The target was the anaerobic ribonucleoside-triphosphate reductase-activating protein from Bacteria, and the binder was a nanobody; residues are numbered sequentially along each chain.

Target sequence: MNYHDIKHDDMNNGPGLRVTLFVSGCDHYCNGCQNPETWDTKSGIPFDDTAIEEIFEQLNNDYISGITFSGGDPLNANNRVEVCSLIHQIRLKYGKSKSIWIYTGYTWEEIVNTLTPVLLGVDVLIDGMFDKDLADVNYHWAGSTNQRVIDVQRSLEEKKVILYKDNIGND

Starting binder sequence: EVQLVESGGGQVETGGSLRLSCQASGSTSGLHVMAWFRQRPGKEREFVATIKLSDDTTTYGSSVKGRFTISRDNAKSTVYLQMNSLKPEDTAVYYCYANNPLFYSWGQGTQVTVSS

Predicted structure:
């Protein structure tokens, strides 16, 4: 897969300070998409061992809460295998001490049966296509009100969508 | 719930020194890390220094290493940033940050202004 950016110390794409990976490739063509340059799977640069080393170097900082997958769509067919592999490497090294968040234009219902191997390693999924007409700057973590912030592990266990509760001592 | 309050900011001449304080209050047991970040005019918030509360391990941003020192007073739940050899580019709002696996918190910030 290709990627556009590895953002360090990111405050905007999940709780605490995070590493955010902006992957290339998206087939959603969302109305008012904030990252249309990421739609082409061949845009950006190749995701290689140098990119992996940069991610792990940042995750080794004790103040980094975890990693967020964003950009185009991390769950696009072109990205799924490499994203799944990276998630497994992170879980192997850090266990649950680093949280894993994914932004996707797919819905839970579209992917839960086929992408369970990816979801098993994920803490939170922001699902659904961004819609400019439903945009809400006060909606925590999601860009538009049609999107959901999903507690992945509880949703897998209970076999229904359970929304993430931001109920720990955040600002 | 942890509240963080910074103090000790102000105006100082190039080459001068300041000491910032960050006092943590509320549910401070189990804090893992305390850190300083800064936001320079027109820039994103950037890492300055961190201290791991279990063993006092410290790490510094490259632009401040050798000039700034992070330390703490565990008895007072207070973290300090000693800033020496200050430069105009150190002018920023300085923020205290704390986390553990369950939560994170930011202070409101304190202004540091370094005049030429």
């Amino acid at each position: 897969m290709n990627y556009h950016d590895i953002k360090h110390d990111d405050m905007n794409n999940g709780p605490g300070l995070r590493v955010t990976l902006f992957v290339s490739g998206c087939d959603h063509y969302c109305n008012g998409c904030q990252n249309p340059e990421t739609w082409d799977t061949k845009s950006g640069i190749p995701f290689d061992d140098t990119a992996i080393e940069e991610i792990f170097e940042q995750l080794n900082n004790d103040y980094i809460s975890g990693i967020t997958f964003s950009g185009g769509d991390p769950l696009n067919a072109n990205n799924r295998v490499e994203v799944c592999s990276l998630i497994h490497q992170i879980r192997l090294k850090y266990g649950k001490s680093k949280s894993i968040w994914i932004y996707t234009g797919y819905t839970w219902e579209e992917i839960v049966n086929t992408l369970t191997p990816v979801l098993l390693g994920v803490d939170v999924l922001i699902d659904g296509m961004f819609d400019k007409d439903l945009a809400d700057v006060n909606y925590h973590w999601a860009g538009s009100t049609n999107q959901r912030v999903i507690d992945v592990q509880r949703s897998l266990e209970e076999k229904k969508v359970i929304l993430y509760k931001d109920n720990i001592g955040n600002d | 719930e942890v509240q963080l309050v910074e103090s000790g900011g102000g105006q100082v001449e190039t080459g001068g020194s300041l000491r910032l304080s960050c006092q943590a209050s509320g549910s401070t047991s189990g804090l893992h890390v305390m850190a300083w970040f800064r936001q320079r005019p027109g820039k994103e918030r950037e890492f300055v220094a961190t201290i791991k509360l279990s063993d006092d391990t410290t790490t510094y941003g490259s632009s401040v290493k050798g000039r700034f020192t992070i330390s703490r007073d565990n008895a007072k739940s207070t973290v300090y940033l000693q800033m020496n050899s200050l430069k105009p580019e150190d002018t920023a709002v300085y923020y205290c940050y704390a986390n553990n696996p369950l939560f994170y918190s930011w202070g409101q910030g304190t202004q540091v202004t370094v005049s030429s």

Every structure and every change in binding reported here was computed by a model that predicts structures and rates the interface of each variant; nothing was measured.

The first candidate carried two swaps in the binder's CDR3 loop, Tyr104→Phe and Ser105→Glu. In the parent, Tyr104 packed on the target's Pro15 and Gly16, while Ser105 had no steady contact. Introduced together into this binder, the swaps were predicted to be a severe setback for binding, and the parent was kept. The model settled on no reliable placement for the variant, so there were no new contacts to read. The parent's contacts do not explain so large a drop, nor can the two swaps be separated.

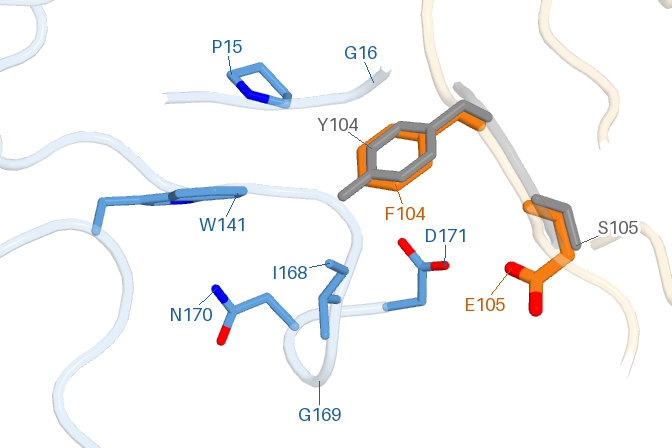
Tyr104→Phe and Ser105→Glu in the binder, near target residues Pro15, Gly16 and Asp171; the old side chains are gray, the new ones orange and the target's residues blue. Here and below, any dashes link polar atoms that lie close in one sampled model; the discussion ignores those that don't recur across predictions.

The second candidate made a single CDR3 swap, Tyr97→Phe. Tyr97 of the binder packed on Leu17 of the target. Set against the parent, the variant was predicted to bind far worse, and it was not carried forward. No trustworthy pose emerged. Phenylalanine keeps the aromatic ring but lacks the hydroxyl, so the loss of that polar group may have mattered, although the parent's model showed no hydrogen bond from it.

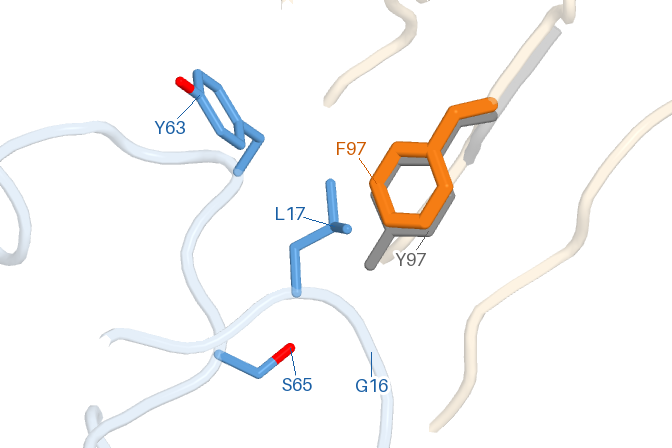
Tyr97→Phe in the binder, near target residues Gly16, Leu17, Tyr63 and Ser65.

The next swap was Asn99→Leu, also in CDR3. The side chain of Asn99 hydrogen-bonded to the backbone of the target's Tyr63. The variant showed greatly reduced predicted binding to the target, so the parent stood. Its position on the target could not be modelled with confidence. A likely reason is that leucine, being nonpolar, cannot replace the hydrogen bond made by the asparagine side chain.

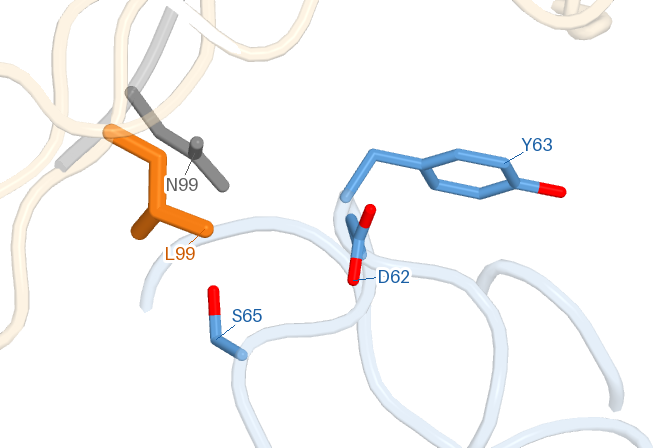
Asn99→Leu in the binder, near target residues Asp62, Tyr63 and Ser65.

Two CDR3 swaps followed in one candidate, Phe103→Tyr and Ser105→Met. Neither Phe103 nor Ser105 had a steady contact with the target in the parent. The modelling suggested that the pair loosened binding severely, and the parent was again retained. The variant's pose was too uncertain to interpret. With no contacts at either position beforehand, the model offers no explanation, and the effect cannot be assigned to one swap.

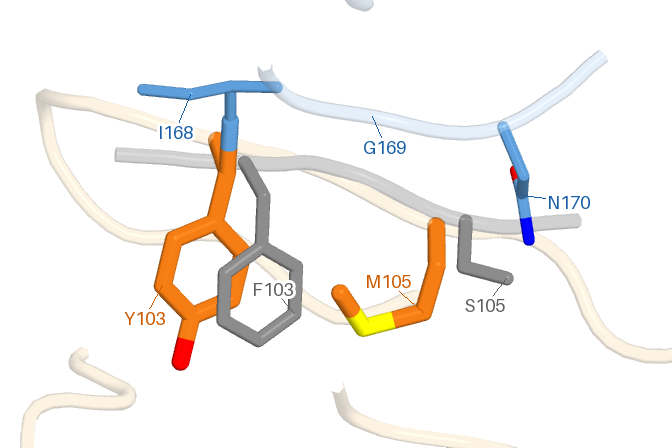
Phe103→Tyr and Ser105→Met in the binder, near target residues Ile168, Gly169 and Asn170.

The fifth candidate returned to position 104 with Tyr104→Gly, which removed the side chain that packed on the target's Pro15 and Gly16. On the model's reading, this was a gain for binding, and the variant became the new parent. Gly104 only grazed Pro15 and Gly16, but the pose shifted. Asn100 now made a backbone hydrogen bond to Ser65, while Pro101 packed on Ser97 and made a backbone hydrogen bond to Ser99. Val33 lost its packing on Tyr63, and Arg45 its packing on Met11. Removing a bulky side chain probably let the loop settle closer to these serines.

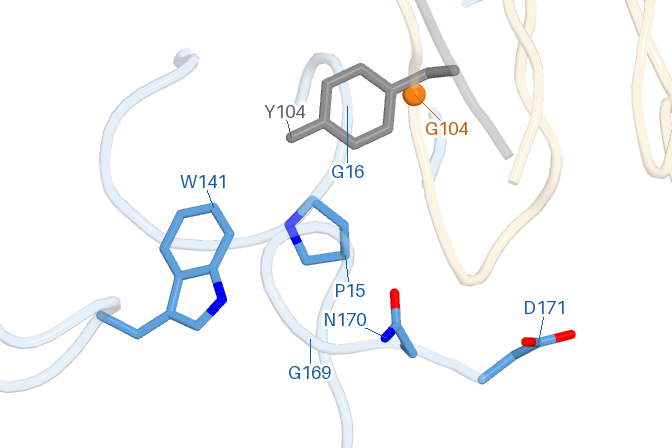
Tyr104→Gly in the binder, near target residues Pro15, Gly16 and Trp141.

The next candidate tested Pro101→Tyr. In the new parent, Pro101 packed on the target's Ser97, Lys98 and Ser99, and its backbone hydrogen-bonded to Ser99. Introduced into this binder, the swap was predicted to be a severe setback for binding, and the parent was unchanged. No dependable pose was found. Tyrosine is much larger than proline, and its bulk may not have fitted where the loop lay against the target.

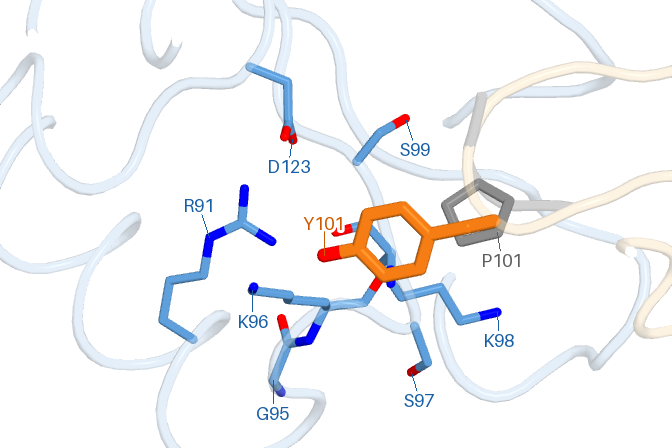
Pro101→Tyr in the binder, laid onto the earlier design's pose, near target residues Ser97, Lys98 and Ser99.

Position 97 was then changed by Tyr97→Met. In this parent, the side chain of Tyr97 both packed on the target's Leu17 and hydrogen-bonded to that residue's backbone. Compared with the parent, the variant's predicted binding was far inferior, and the swap was dropped. The model gave no clear placement. Methionine is nonpolar and flexible, so it could offer Leu17 some greasy contact but not the hydrogen bond.

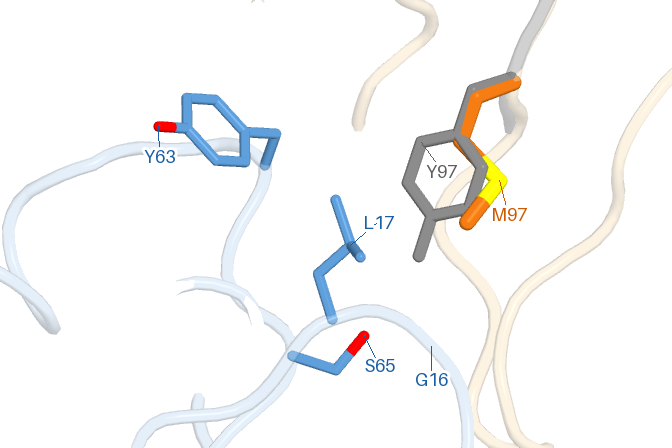
Tyr97→Met in the binder, laid onto the earlier design's pose, near target residues Gly16, Leu17, Tyr63 and Ser65.

Tyr97→Ser was made at the same position, where the tyrosine's packing on Leu17 and hydrogen bond to its backbone were again at stake. The variant showed much reduced predicted binding to the target, and the parent was kept. Once more the pose was unresolved. Serine has a hydroxyl but no ring, and is probably too small to replace the tyrosine's packing.

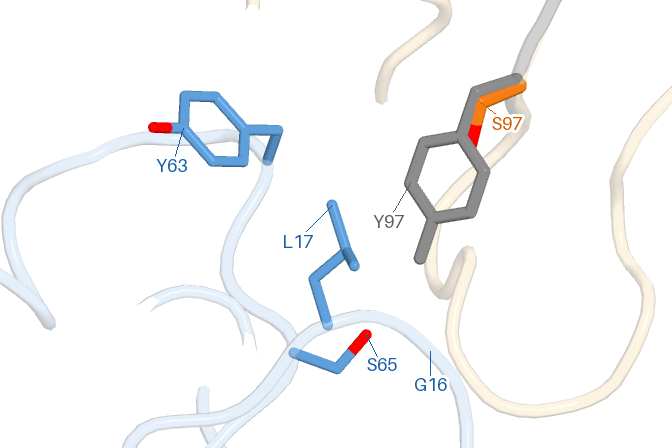
Tyr97→Ser in the binder, laid onto the earlier design's pose, near target residues Gly16, Leu17, Tyr63 and Ser65.

The following candidate carried Asn100→Thr. Asn100 touched the target through its backbone, which hydrogen-bonded to Ser65. The modelling suggested that this swap loosened binding severely, and the parent remained in place. No firm pose was available. Threonine could in principle make the same backbone bond, so the contact alone does not explain the loss; threonine's branched side chain may have favored a different loop shape.

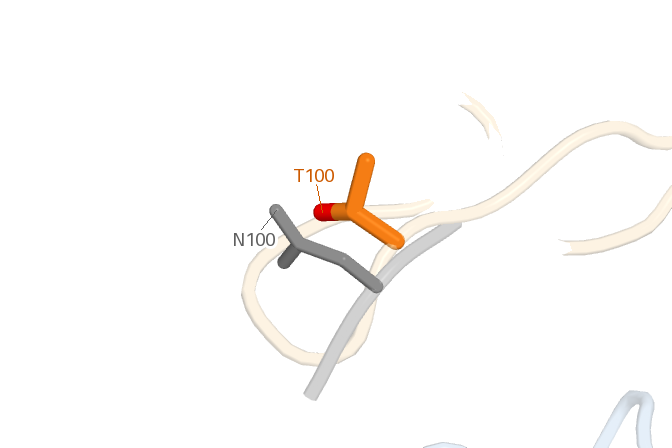
Asn100→Thr in the binder, with no target residue close enough to be drawn.

Next came a pair, Pro101→Thr and Gly104→Val. Pro101 packed on Ser97, Lys98 and Ser99 of the target and held Ser99 through its backbone, while Gly104 made only slight contact with Pro15 and Gly16. By the model's estimate, the pair was a heavy loss for binding, and neither swap was carried forward. The variant could not be placed reliably. The added bulk at position 104 may have disturbed the close-lying loop, but the share of each swap is unknown.

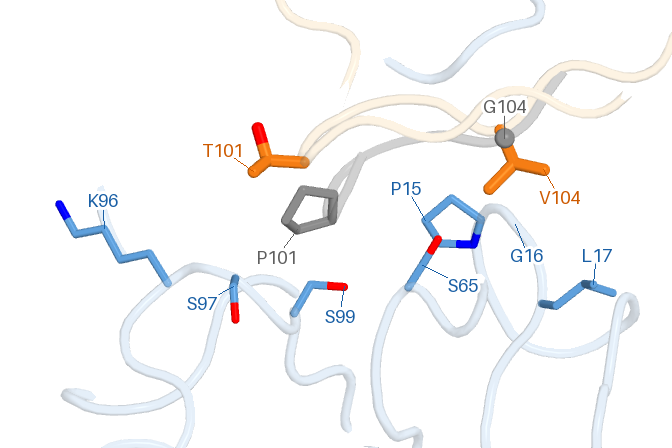
Pro101→Thr and Gly104→Val in the binder, laid onto the earlier design's pose, near target residues Pro15, Gly16, Ser97 and Ser99.

Gly104→Phe was then tried alone, placing a large aromatic side chain where glycine had only brushed Pro15 and Gly16. Introduced into this binder, it was predicted to be a severe setback for binding, and the parent kept its glycine. The model reached no convincing pose. The ring was probably too bulky for the loop arrangement that had formed around glycine.

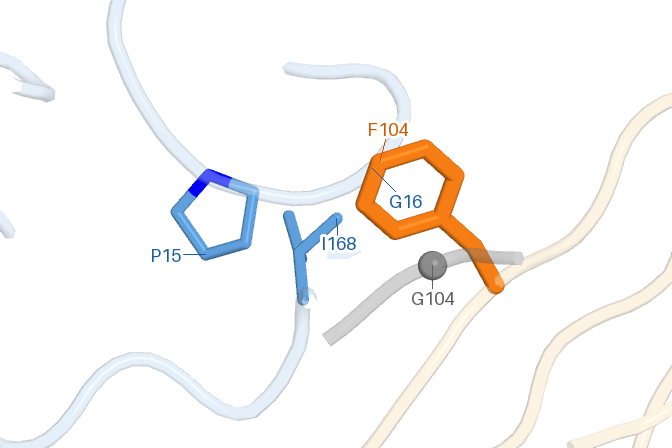
Gly104→Phe in the binder, near target residues Pro15, Gly16 and Ile168.

The next candidate combined Pro101→Ile with Phe103→Trp. Pro101 had its packing and backbone bond at Ser97 to Ser99, and Phe103 lightly touched Pro15, Gly16 and Ser65. Set against the parent, the variant was predicted to bind less well, and the parent stayed. This time the contacts could be read. Ile101 only skimmed Ser65, Lys96 and Ser97, Trp103 packed on Asn167, and Val33 regained packing on Tyr63, but Asn100 lost its backbone bond to Ser65. The new contacts probably did not make up for the loosened loop.

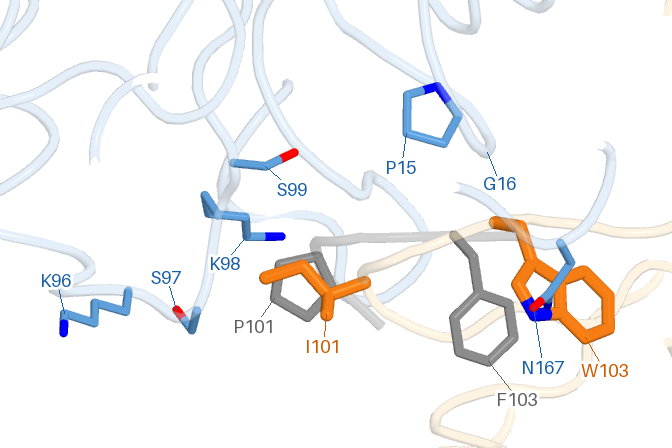
Pro101→Ile and Phe103→Trp in the binder, near target residues Ser97, Lys98, Ser99 and Asn167.

Asn99→Phe and Pro101→Trp were introduced together. The side chain of Asn99 hydrogen-bonded to the backbone of Tyr63 and to Ser65, and Pro101 lay against Ser97, Lys98 and Ser99, with its backbone bonded to Ser99. The variant showed greatly reduced predicted binding to the target, and the parent was retained. Its pose was not resolved. Phenylalanine cannot hydrogen-bond through its side chain, which may have contributed, though the pair hides each swap's part.

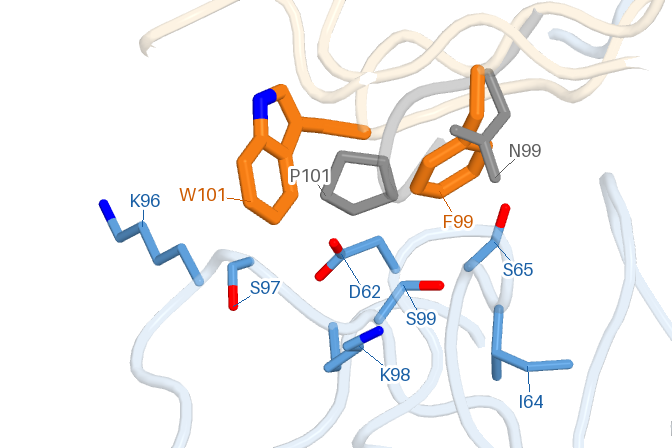
Asn99→Phe and Pro101→Trp in the binder, laid onto the earlier design's pose, near target residues Ser65, Ser97, Lys98 and Ser99.

Another pair followed, Pro101→Tyr and Phe103→Glu, replacing the proline that packed on Ser97 to Ser99 and the phenylalanine that grazed Pro15, Gly16 and Ser65. The modelled complex suggested that the pair loosened binding, and the parent was not replaced. Tyr101 touched Ser97 only weakly, and Glu103 did the same to Asn167. Val33 gained packing on Tyr63 and Phe37 on Asp9, but Lys52 lost its salt bridge with Asp62 and Asn100 its backbone bond to Ser65. The lost polar contacts probably outweighed the added packing.

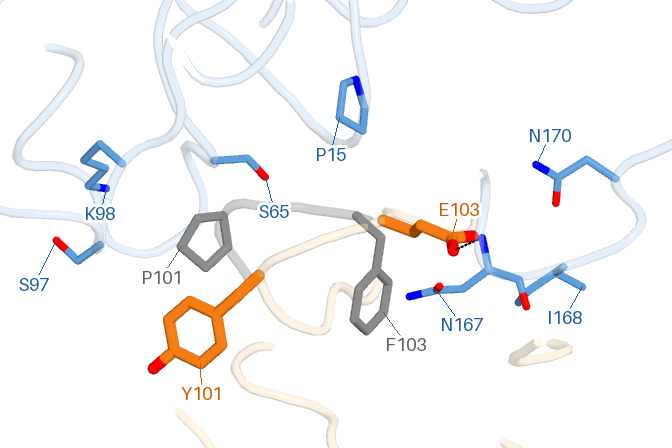
Pro101→Tyr and Phe103→Glu in the binder, near target residues Ser65, Ser97, Lys98 and Asn167.

The next swap, Val33→Ala, lay in CDR1, where Val33 packed on the target's Asp62. In the model's estimate, it was a large gain for binding, and the variant became the parent. Ala33 still packed on Asp62. The side chain of Asn99 gained a hydrogen bond to the backbone of Asp62 and packed on Tyr63, whereas Lys52 lost its salt bridge with Asp62. The smaller alanine may have made room for Asn99 to come closer.

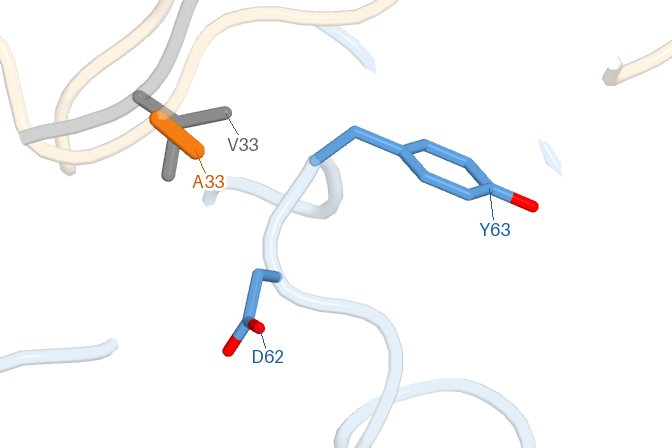
Val33→Ala in the binder, near target residues Asp62 and Tyr63.

Tyr97→Phe was then revisited in this parent, together with Phe103→Ser. Tyr97 packed on Leu17 and Tyr63 and hydrogen-bonded to the backbone of Leu17, while Phe103 made only faint contact with Pro15, Gly16 and Ser65. Introduced into this binder, the pair was predicted to be a setback for binding, and the parent was kept. Phe97 still packed on Gly16, Leu17 and Tyr63 but had lost the hydrogen bond, and Ser103 made a backbone hydrogen bond to Ser65. The missing tyrosine hydroxyl is a plausible cause, though Phe103→Ser may have contributed.

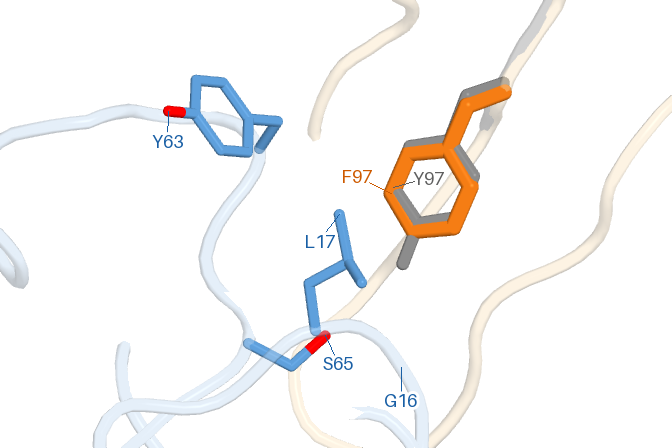
Tyr97→Phe in the binder, near target residues Gly16, Leu17, Tyr63 and Ser65.

The next candidate joined Gly30→Ile in CDR1 with Leu102→Phe in CDR3. Gly30 had no steady contact, and Leu102 only lightly touched Pro15 and Tyr164 of the target. Set against the parent, the variant was predicted to bind better, and both swaps were carried forward. Ile30 still made no steady contact, whereas Phe102 packed on Ser99 and Asp123; Asn99 lost its hydrogen bond to Ser65. The larger aromatic surface of Phe102 probably helped, but a contribution from Ile30 cannot be excluded.

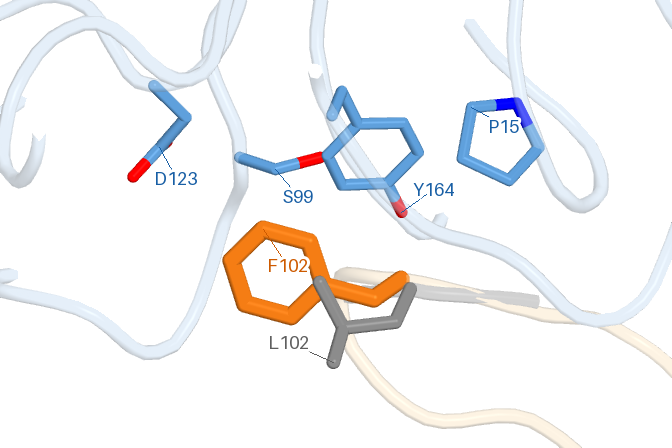
Leu102→Phe in the binder, near target residues Pro15, Ser99, Asp123 and Tyr164.

This last variant was the best overall, with predicted binding far better than that of the starting design. It combined Gly30→Ile, Val33→Ala, Leu102→Phe and Tyr104→Gly.

Final binder sequence: EVQLVESGGGQVETGGSLRLSCQASGSTSILHAMAWFRQRPGKEREFVATIKLSDDTTTYGSSVKGRFTISRDNAKSTVYLQMNSLKPEDTAVYYCYANNPFFGSWGQGTQVTVSS

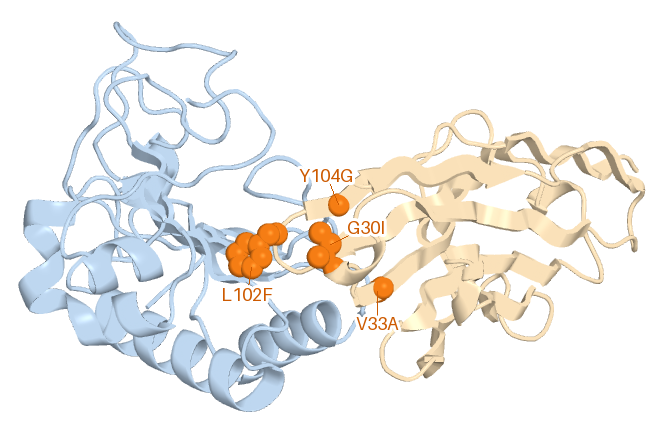
The whole final complex, with the target in pale blue, the binder in pale orange and the side chains that differ from the start as orange spheres.

Taken together, the predictions favor a binder whose CDR3 lies close against this target, with a different demand at each position. Position 97 called for tyrosine, which offers both a ring to pack on Leu17 and Tyr63 and a hydroxyl to bond with the backbone of Leu17; phenylalanine, methionine and serine each supplied only part of this. Position 99 favored asparagine, whose side chain reached the backbone of Asp62 and Tyr63; leucine fared badly alone, and phenylalanine did so alongside another swap. Asparagine was also preferred to threonine at position 100, although its contact with Ser65 came from the backbone.

Position 101 favored the compact proline against Ser97, Lys98 and Ser99. Tyrosine failed there alone, while threonine, isoleucine and tryptophan were tried only in pairs. Position 104 was best left as glycine: phenylalanine was unfavorable there, and valine was part of an unfavorable pair. In CDR1, a small alanine at position 33 suited the surface at Asp62 better than valine. An aromatic residue at position 102, packing on Ser99 and Asp123, looked promising, but was tested only together with Gly30→Ile.

The framework residues Phe37, Phe47 and Trp106, and Thr50 and Lys52 in CDR2, also contributed packing in the final model, but were never varied, so their importance remains open. The predictions advise most clearly against bulk at position 104, against replacing Pro101 with tyrosine, and against giving up the polar groups of Tyr97 and Asn99.